The binder covered a mixed surface on its target, a PTS EIIA type-2 domain-containing protein: hydrophobic side chains on helices and loops, with a cluster of lysines alongside. The binder itself was a helical miniprotein of 94 residues.

Target sequence: MIWEKLKVFEKHLPPSRKEALKVILEKIDKEGELEEFLEKEHLFSPSIGKGILLYKKKGGDGILIGTCEKVFDYEPFDTVPPKILVVLFLPDEEKTYISTLSRLFHLMNQSSVREGIMEAKSLEELRQIIKKEEEELFRE

Starting binder: NYKEKIKELAKAIKKIKNKKDIKKVAKLLKKALEYVLKNGKDDDELLEDVLDLFINFGAAAAKTNSEFSKQLKKFLAADNLEDLLEFIDEIIEQ

In silico complex, binder last:
Amino acid sequence: MIWEKLKVFEKHLPPSRKEALKVILEKIDKEGELEEFLEKEHLFSPSIGKGILLYKKKGGDGILIGTCEKVFDYEPFDTVPPKILVVLFLPDEEKTYISTLSRLFHLMNQSSVREGIMEAKSLEELRQIIKKEEEELFRE
Amino acid sequence: NYKEKIKELAKAIKKIKNKKDIKKVAKLLKKALEYVLKNGKDDDELLEDVLDLFINFGAAAAKTNSEFSKQLKKFLAADNLEDLLEFIDEIIEQ
Repeated sequence: MIWEKLKVFEKHLPPSRKEALKVILEKIDKEGELEEFLEKEHLFSPSIGKGILLYKKKGGDGILIGTCEKVFDYEPFDTVPPKILVVLFLPDEEKTYISTLSRLFHLMNQSSVREGIMEAKSLEELRQIIKKEEEELFRE
Repeated sequence: NYKEKIKELAKAIKKIKNKKDIKKVAKLLKKALEYVLKNGKDDDELLEDVLDLFINFGAAAAKTNSEFSKQLKKFLAADNLEDLLEFIDEIIEQ
């Protein structure tokens, strides 16, 4: 479940996306991996639209989410100002990798989830919002 | 040299402006995915590059043409490479 993978929620990130990445990665002692995320940006856009910048890599299993009060310094393809930063560390297994991305995209496509991210005041509050939305979206 | 093909596809995705462009790029992505399925499942870098192309393509397609909204939901529900192939086939046929 996506809500279980949330490890960090950091509000008030700096509008420099490079500084924002550094700040959020420092929360899990992975600031040394900053350049690896930035190198992929030369080929693949981190913008997935709807105000979200997404960075990902294999190795680990966790999700970091942050917000900016202003706008991150990346030009989005859909002209929605980016205010949400998402960093994914994904398991190596192909099925889990793809299904985790799929579930995350379903959640981020929901305006209630994006608004909840901007409004939440703590990691636990955000986990509860995501848990509710994920249970409704993928009900079995 | 798959790296050059990946770079060409990434550039083509950035230039998508209409439905015709979406279908043209979708056909190229299909070939890349078929290559990964046949030759590249053990090449983690190739697999990740192809998945990054699909992420960027899905975002560009959704912005450019609302008719692909239903197909985008299938992409977002994908659990494996074969699901991604099915998604791309539906884009091409539309």

Binder helix 3 made most of the contacts, pairing acidic side chains with target K40, K56 and K58 and resting hydrophobic ones against target F44, Y97, I98 and F105. Helix 1 covered target L43 and F44, helix 4 lay by target S102, F105 and H106, and helix 5 reached target E94 and I98.

All structures and binding effects here were predicted by a model, so experiments might disagree. Every mutation was in the binder, and each mutant was built on and compared with the running best, initially the starting sequence.

## Mutant 1: E4→K/K7→E

The helix 1 charge swap E4→K/K7→E had an essentially neutral predicted effect and was not kept. Position 4 had no lasting contact with the target either way. Position 7 leaned on target L43 as lysine or glutamate, suggesting that this contact depended little on charge.

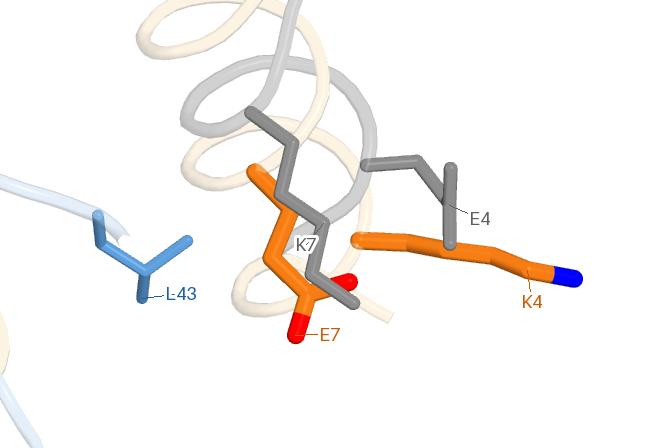
E4→K and K7→E near target L43, with old side chains in gray, new ones in orange and target residues in blue. In every panel, a dashed line is a polar contact in that particular model; some don't hold up in repeat predictions, and the text doesn't count them.

## Mutant 2: A10→L/A60→G

A10→L/A60→G left predicted stability about the same, so the starting design stayed. In helix 1, leucine extended the alanine's contact with target L43 to F44 as well. In helix 3, position 60 only grazed target F77 before and after. The extra hydrophobic contact brought no net benefit in this pairing.

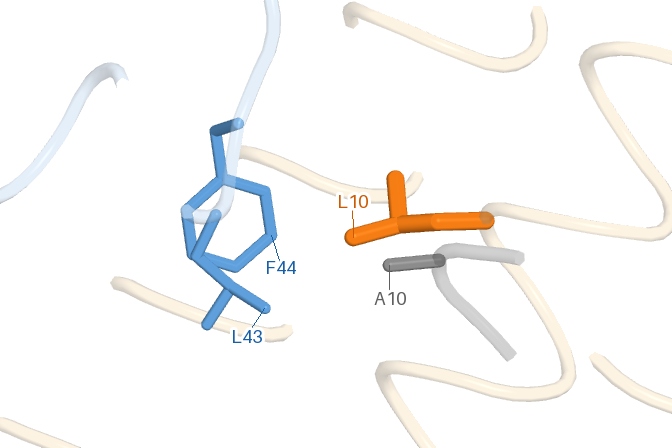
A10→L beside target L43 and F44.

## Mutant 3: L53→Y/I55→K/A78→V

L53→Y/I55→K/A78→V was predicted to destabilize the complex greatly and was dropped. In helix 3, L53 had rested on target F44, and I55 on target K56, L101 and F105, while the binder's loop residue A78 hardly reached the surface. The mutant could not be placed reliably, so its contacts were unknown. Putting a lysine among hydrophobic residues and beside another lysine was one plausible cause.

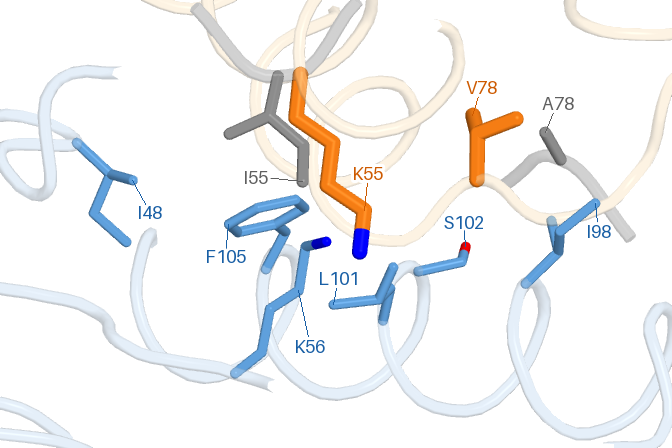
I55→K and A78→V, overlaid on the earlier design's pose, with target I48, K56, I98, L101, S102 and F105.

## Mutant 4: E48→D/L81→A

With E48→D/L81→A, the prediction hardly moved, and the pair was set aside. In helix 3, the shorter aspartate kept the salt bridge to target K40 and traded contacts with target K58 for a salt bridge to K56 and a hydrogen bond to Y97. In helix 5, alanine lost the leucine's packing against target E94 and I98. A gain and a loss may have cancelled.

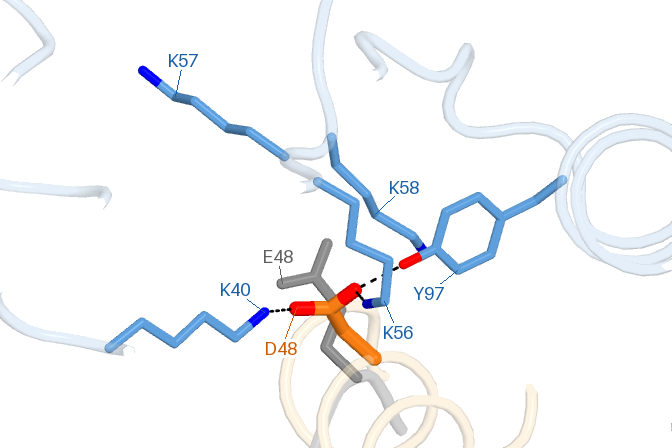
E48→D among target K40, K56, K58 and Y97.

## Mutant 5: E48→Y/D52→M

The predicted effect of E48→Y/D52→M was negative, and neither mutation was kept. These helix 3 acids had both formed salt bridges with target K40, and D52 also with target K56. No dependable binding geometry emerged for the mutant. Two bulky, uncharged side chains probably suited the lysine cluster poorly.

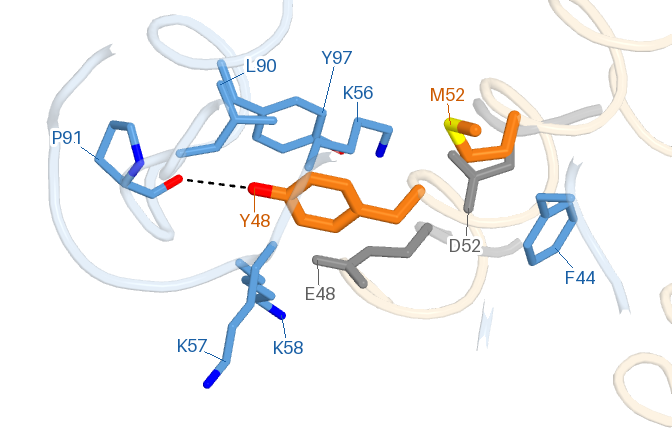
E48→Y and D52→M with target F44, K56, K58 and Y97.

## Mutant 6: K63→P/L76→Y

K63→P/L76→Y was predicted to stabilize the complex greatly and became the running best. In helix 4, tyrosine preserved the backbone hydrogen bond to target S102 and the packing against target F105 and H106, and also reached N109. In helix 3, proline kept the lysine's contact with target D78 but not F77. Binder A60 now met target F77, and binder K41 paired with target E94. The aromatic ring's wider coverage may have helped, though neither mutation was tested alone.

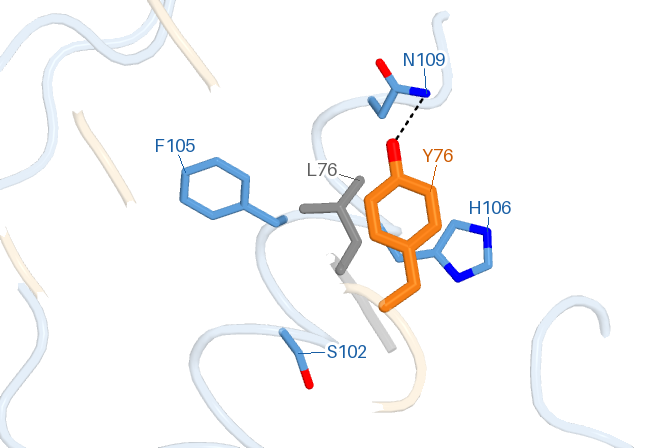
L76→Y beside target S102, F105, H106 and N109.

## Mutant 7: Y76→H/L81→I

Y76→H/L81→I made no appreciable difference to predicted stability and was not adopted. Histidine still covered target F105, H106 and N109, although the backbone hydrogen bond to target S102 disappeared. Isoleucine at 81 touched target E94 but no longer I98. A smaller ring apparently could serve at position 76.

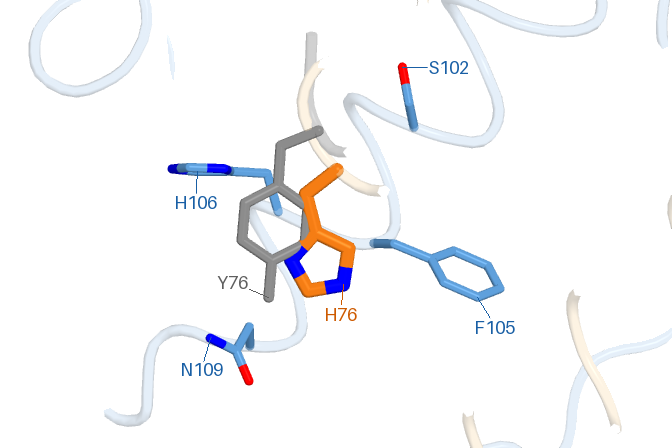
Y76→H with target S102, F105, H106 and N109.

## Mutant 8: D49→E/D79→G/N80→Y

For D49→E/D79→G/N80→Y, the predicted effect was strongly negative, and the mutant was discarded. Position 49 in helix 3 stayed against target F44, and loop positions 79 and 80 remained marginal, so their own contacts explained little. Elsewhere, binder Y76 lost target F105 and binder K41 lost target E94, although other contacts formed. The altered loop might have shifted neighboring helix 4.

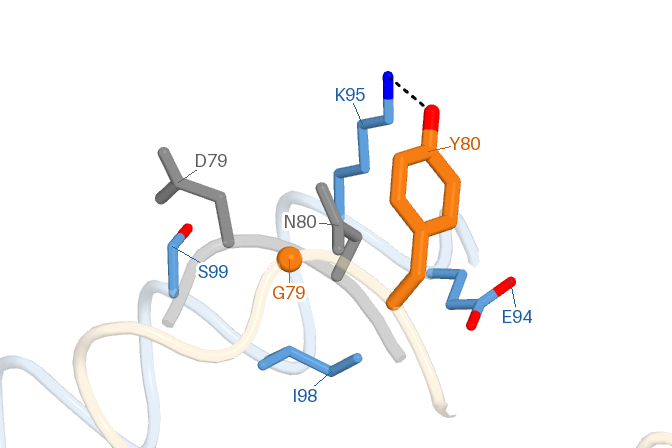
D79→G and N80→Y near target E94, K95, I98 and S99.

## Mutant 9: D52→Y/D79→Y

D52→Y/D79→Y was predicted to destabilize the complex severely, leaving the running best unchanged. Tyrosine at 52 lay against target K40, F44 and K56 and hydrogen bonded to the K56 backbone, but gave up the aspartate's salt bridges. Tyrosine at 79 gained packing with target K95 and S99. The added contact may not have repaid the cost of fitting a large ring among the lysines.

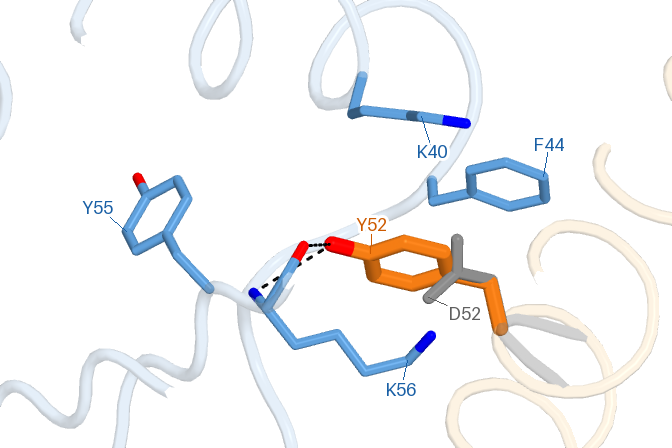
D52→Y among target K40, F44, Y55 and K56.

## Mutant 10: D52→E/Y76→D

Combining D52→E/Y76→D had a large negative predicted effect, and both were dropped. The longer acid at 52 kept the salt bridge to target K56 but lost that to K40. Aspartate at 76 hydrogen bonded to target H106 and touched F138, but left target F105 and N109. Either extra length at 52 or a charge replacing the ring at 76 could have been responsible.

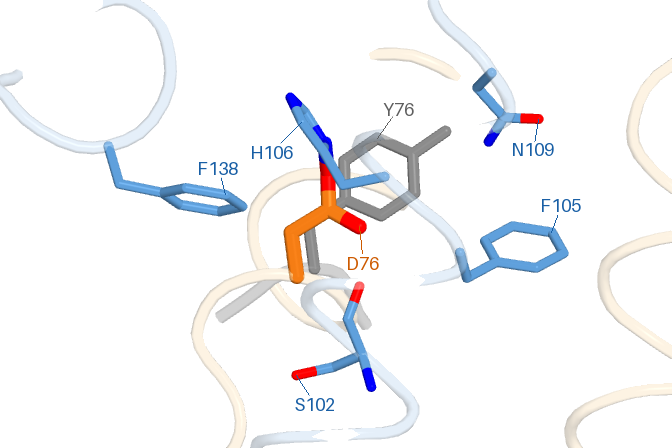
Y76→D with target S102, F105, H106, N109 and F138.

## Mutant 11: A10→S/D44→N

A10→S/D44→N came out about neutral in the prediction and was not carried forward. Serine replaced the alanine's packing against target L43 with a hydrogen bond to its backbone. In helix 3, asparagine turned a salt bridge with target K58 into a hydrogen bond. Both sites seemed to accept uncharged polar residues.

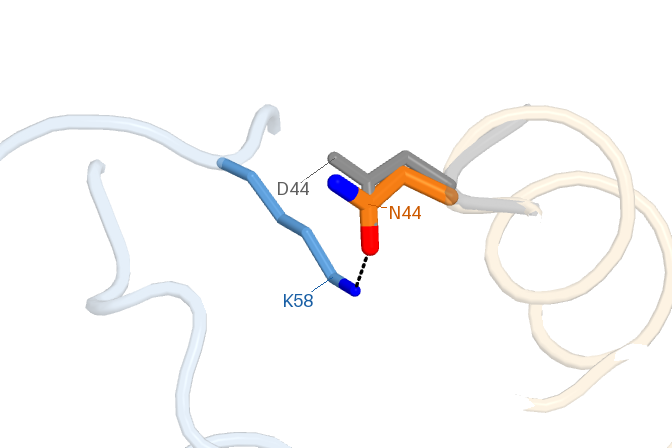
D44→N beside target K58.

## Mutant 12: I55→K/A59→V

The helix 3 pair I55→K/A59→V was predicted to destabilize the complex sharply and was rejected. Lysine stayed on target F105 but left K56, reaching target I48 and the S45 backbone without finding an acidic partner. Valine touched target I48 and F77, as alanine had, while binder D52 lost its salt bridge to target K40. The cost of burying a charge at 55 would fit both this result and mutant 3.

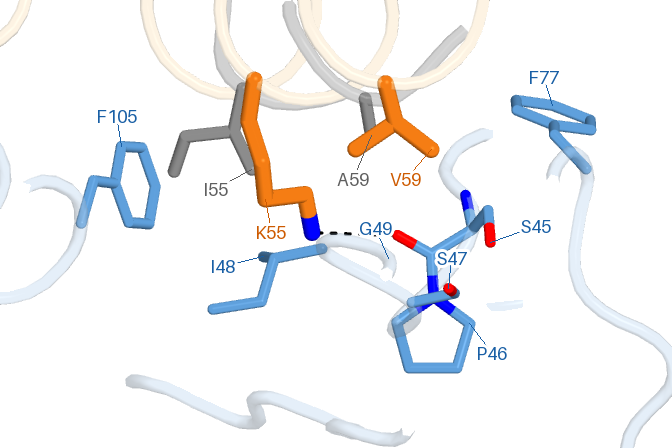
I55→K and A59→V near target S45, I48, F77 and F105.

## Mutant 13: K41→R/E48→D

K41→R/E48→D had a positive predicted effect and became the running best. Arginine, in a binder loop, maintained the salt bridge to target E94. Aspartate at 48 again engaged target K40, K56 and Y97, where glutamate had met K40 and K58. Unlike in mutant 4, binder L81 was intact, which may have let a benefit show, although the arginine could also have contributed.

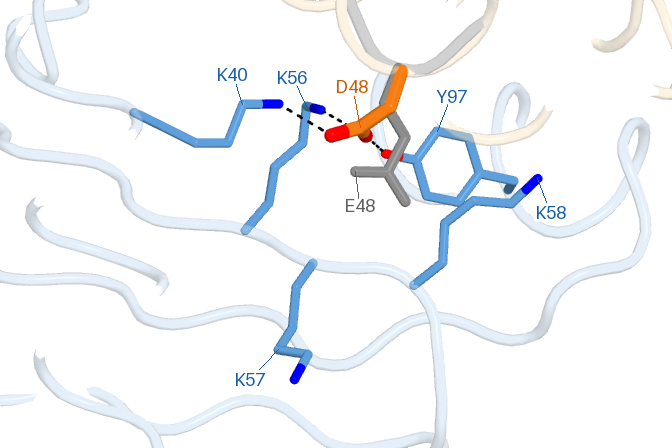
E48→D with target K40, K56, K58 and Y97.

## Mutant 14: A78→V/L81→K

A78→V/L81→K was predicted to destabilize the complex and was not retained. Valine kept the loop's backbone hydrogen bond to target S102. Lysine gained a salt bridge with target E94 but lost the leucine's contact with I98. Mutants 4 and 7 had lost that contact without a net penalty, so the new charge or the branched valine seemed a likelier cause.

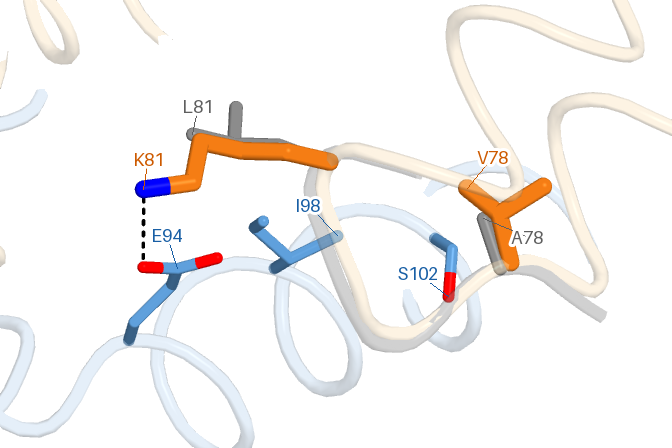
L81→K and A78→V near target E94, I98 and S102.

## Mutant 15: K7→V/N56→Q/A59→V

The predicted effect of K7→V/N56→Q/A59→V was negative, so the running best stood. Valine at 7 largely withdrew from target L43. In helix 3, position 56 kept target F44 and the S45 backbone, and position 59 kept target I48 and F77. However, binder K14 and A60 lost target F77, and binder P63 lost target D78. That last loss also accompanied A59→V in mutant 12, hinting that valine crowded this target loop.

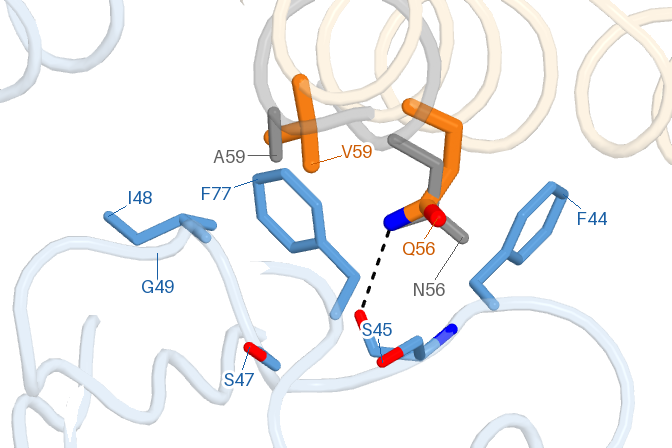
A59→V and N56→Q beside target F44, S45, I48 and F77.

## Mutant 16: L51→I/D52→S/D79→K

L51→I/D52→S/D79→K was predicted to stabilize the complex, and all three entered the running best. Isoleucine in helix 3 kept the leucine's packing against target Y97 and I98. Serine stayed on target F44 and replaced the salt bridges to target K40 and K56 with a hydrogen bond to K56. Lysine at 79 only skimmed the target, where aspartate had by then paired with target K95. With salt bridges lost, the contacts did not explain the gain, though small size may have mattered more than charge at 52.

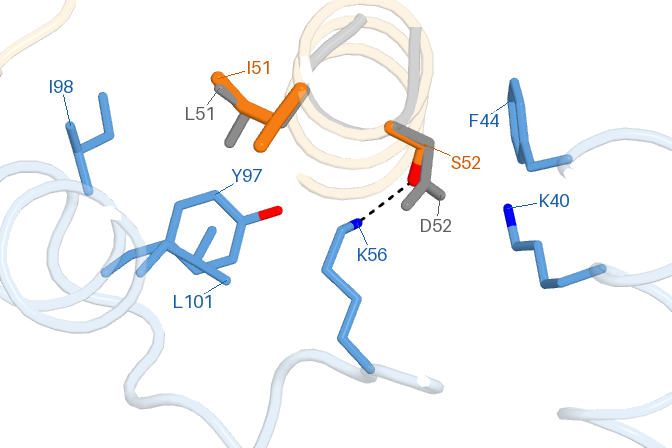
L51→I and D52→S among target K40, F44, K56, Y97, I98 and L101.

## Mutant 17: D44→K/F54→A

D44→K/F54→A left predicted stability essentially unchanged and was not kept. Reversing the charge at 44 switched its salt bridge from target K58 to target D92, plausibly an even trade. Position 54, also in helix 3, made no persistent target contact as either residue.

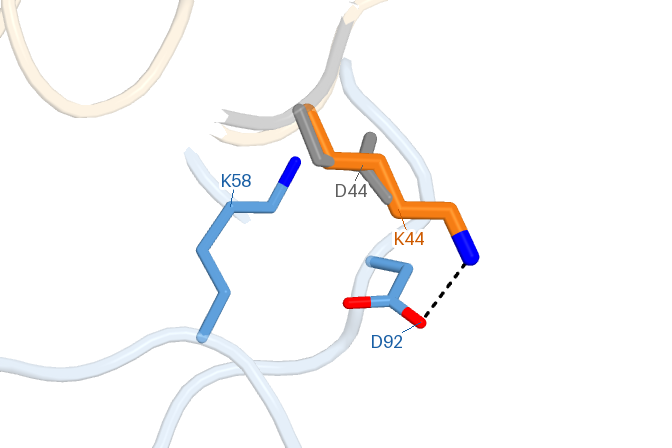
D44→K with target K58 and D92.

## The overall best and its lessons

The best design was mutant 16, carrying K41→R/E48→D/L51→I/D52→S/K63→P/L76→Y/D79→K. Together these were predicted to stabilize the complex greatly relative to the start, and the interface was modelled with confidence.

Final binder: NYKEKIKELAKAIKKIKNKKDIKKVAKLLKKALEYVLKNGRDDDELLDDVISLFINFGAAAAPTNSEFSKQLKKFYAAKNLEDLLEFIDEIIEQ

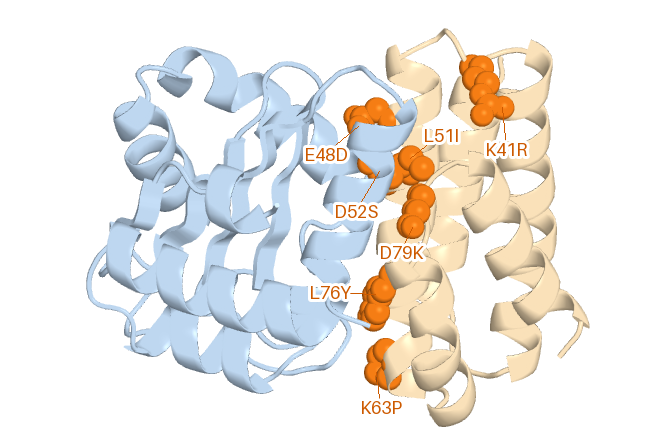
The whole final complex, with the target in pale blue, the binder in pale orange and side chains that differ from the start as orange spheres.

The predictions favored an interface carried by binder helix 3, with aliphatic side chains at 51, against target Y97 and I98, and at 55, against target K56, L101 and F105. Facing the target's lysines, they favored short polar residues: aspartate at 48, and serine or aspartate at 52. In helix 4, they favored a ring at 76, tyrosine or histidine, spanning target F105, H106 and N109. The best design also had alanine at 59, proline at 63 and a basic residue at 41 paired with target E94. Binder positions 10 and 44 tolerated varied chemistry.

The predictions argued against lysine at 55 or 81, larger side chains at 52, aspartate at 76 and valine at 59 or 78. Because mutations always came in groups, each of these preferences remained an inference. Overall, the predictions favored side chains that fitted the local space and polarity over those that merely added bulk or salt bridges.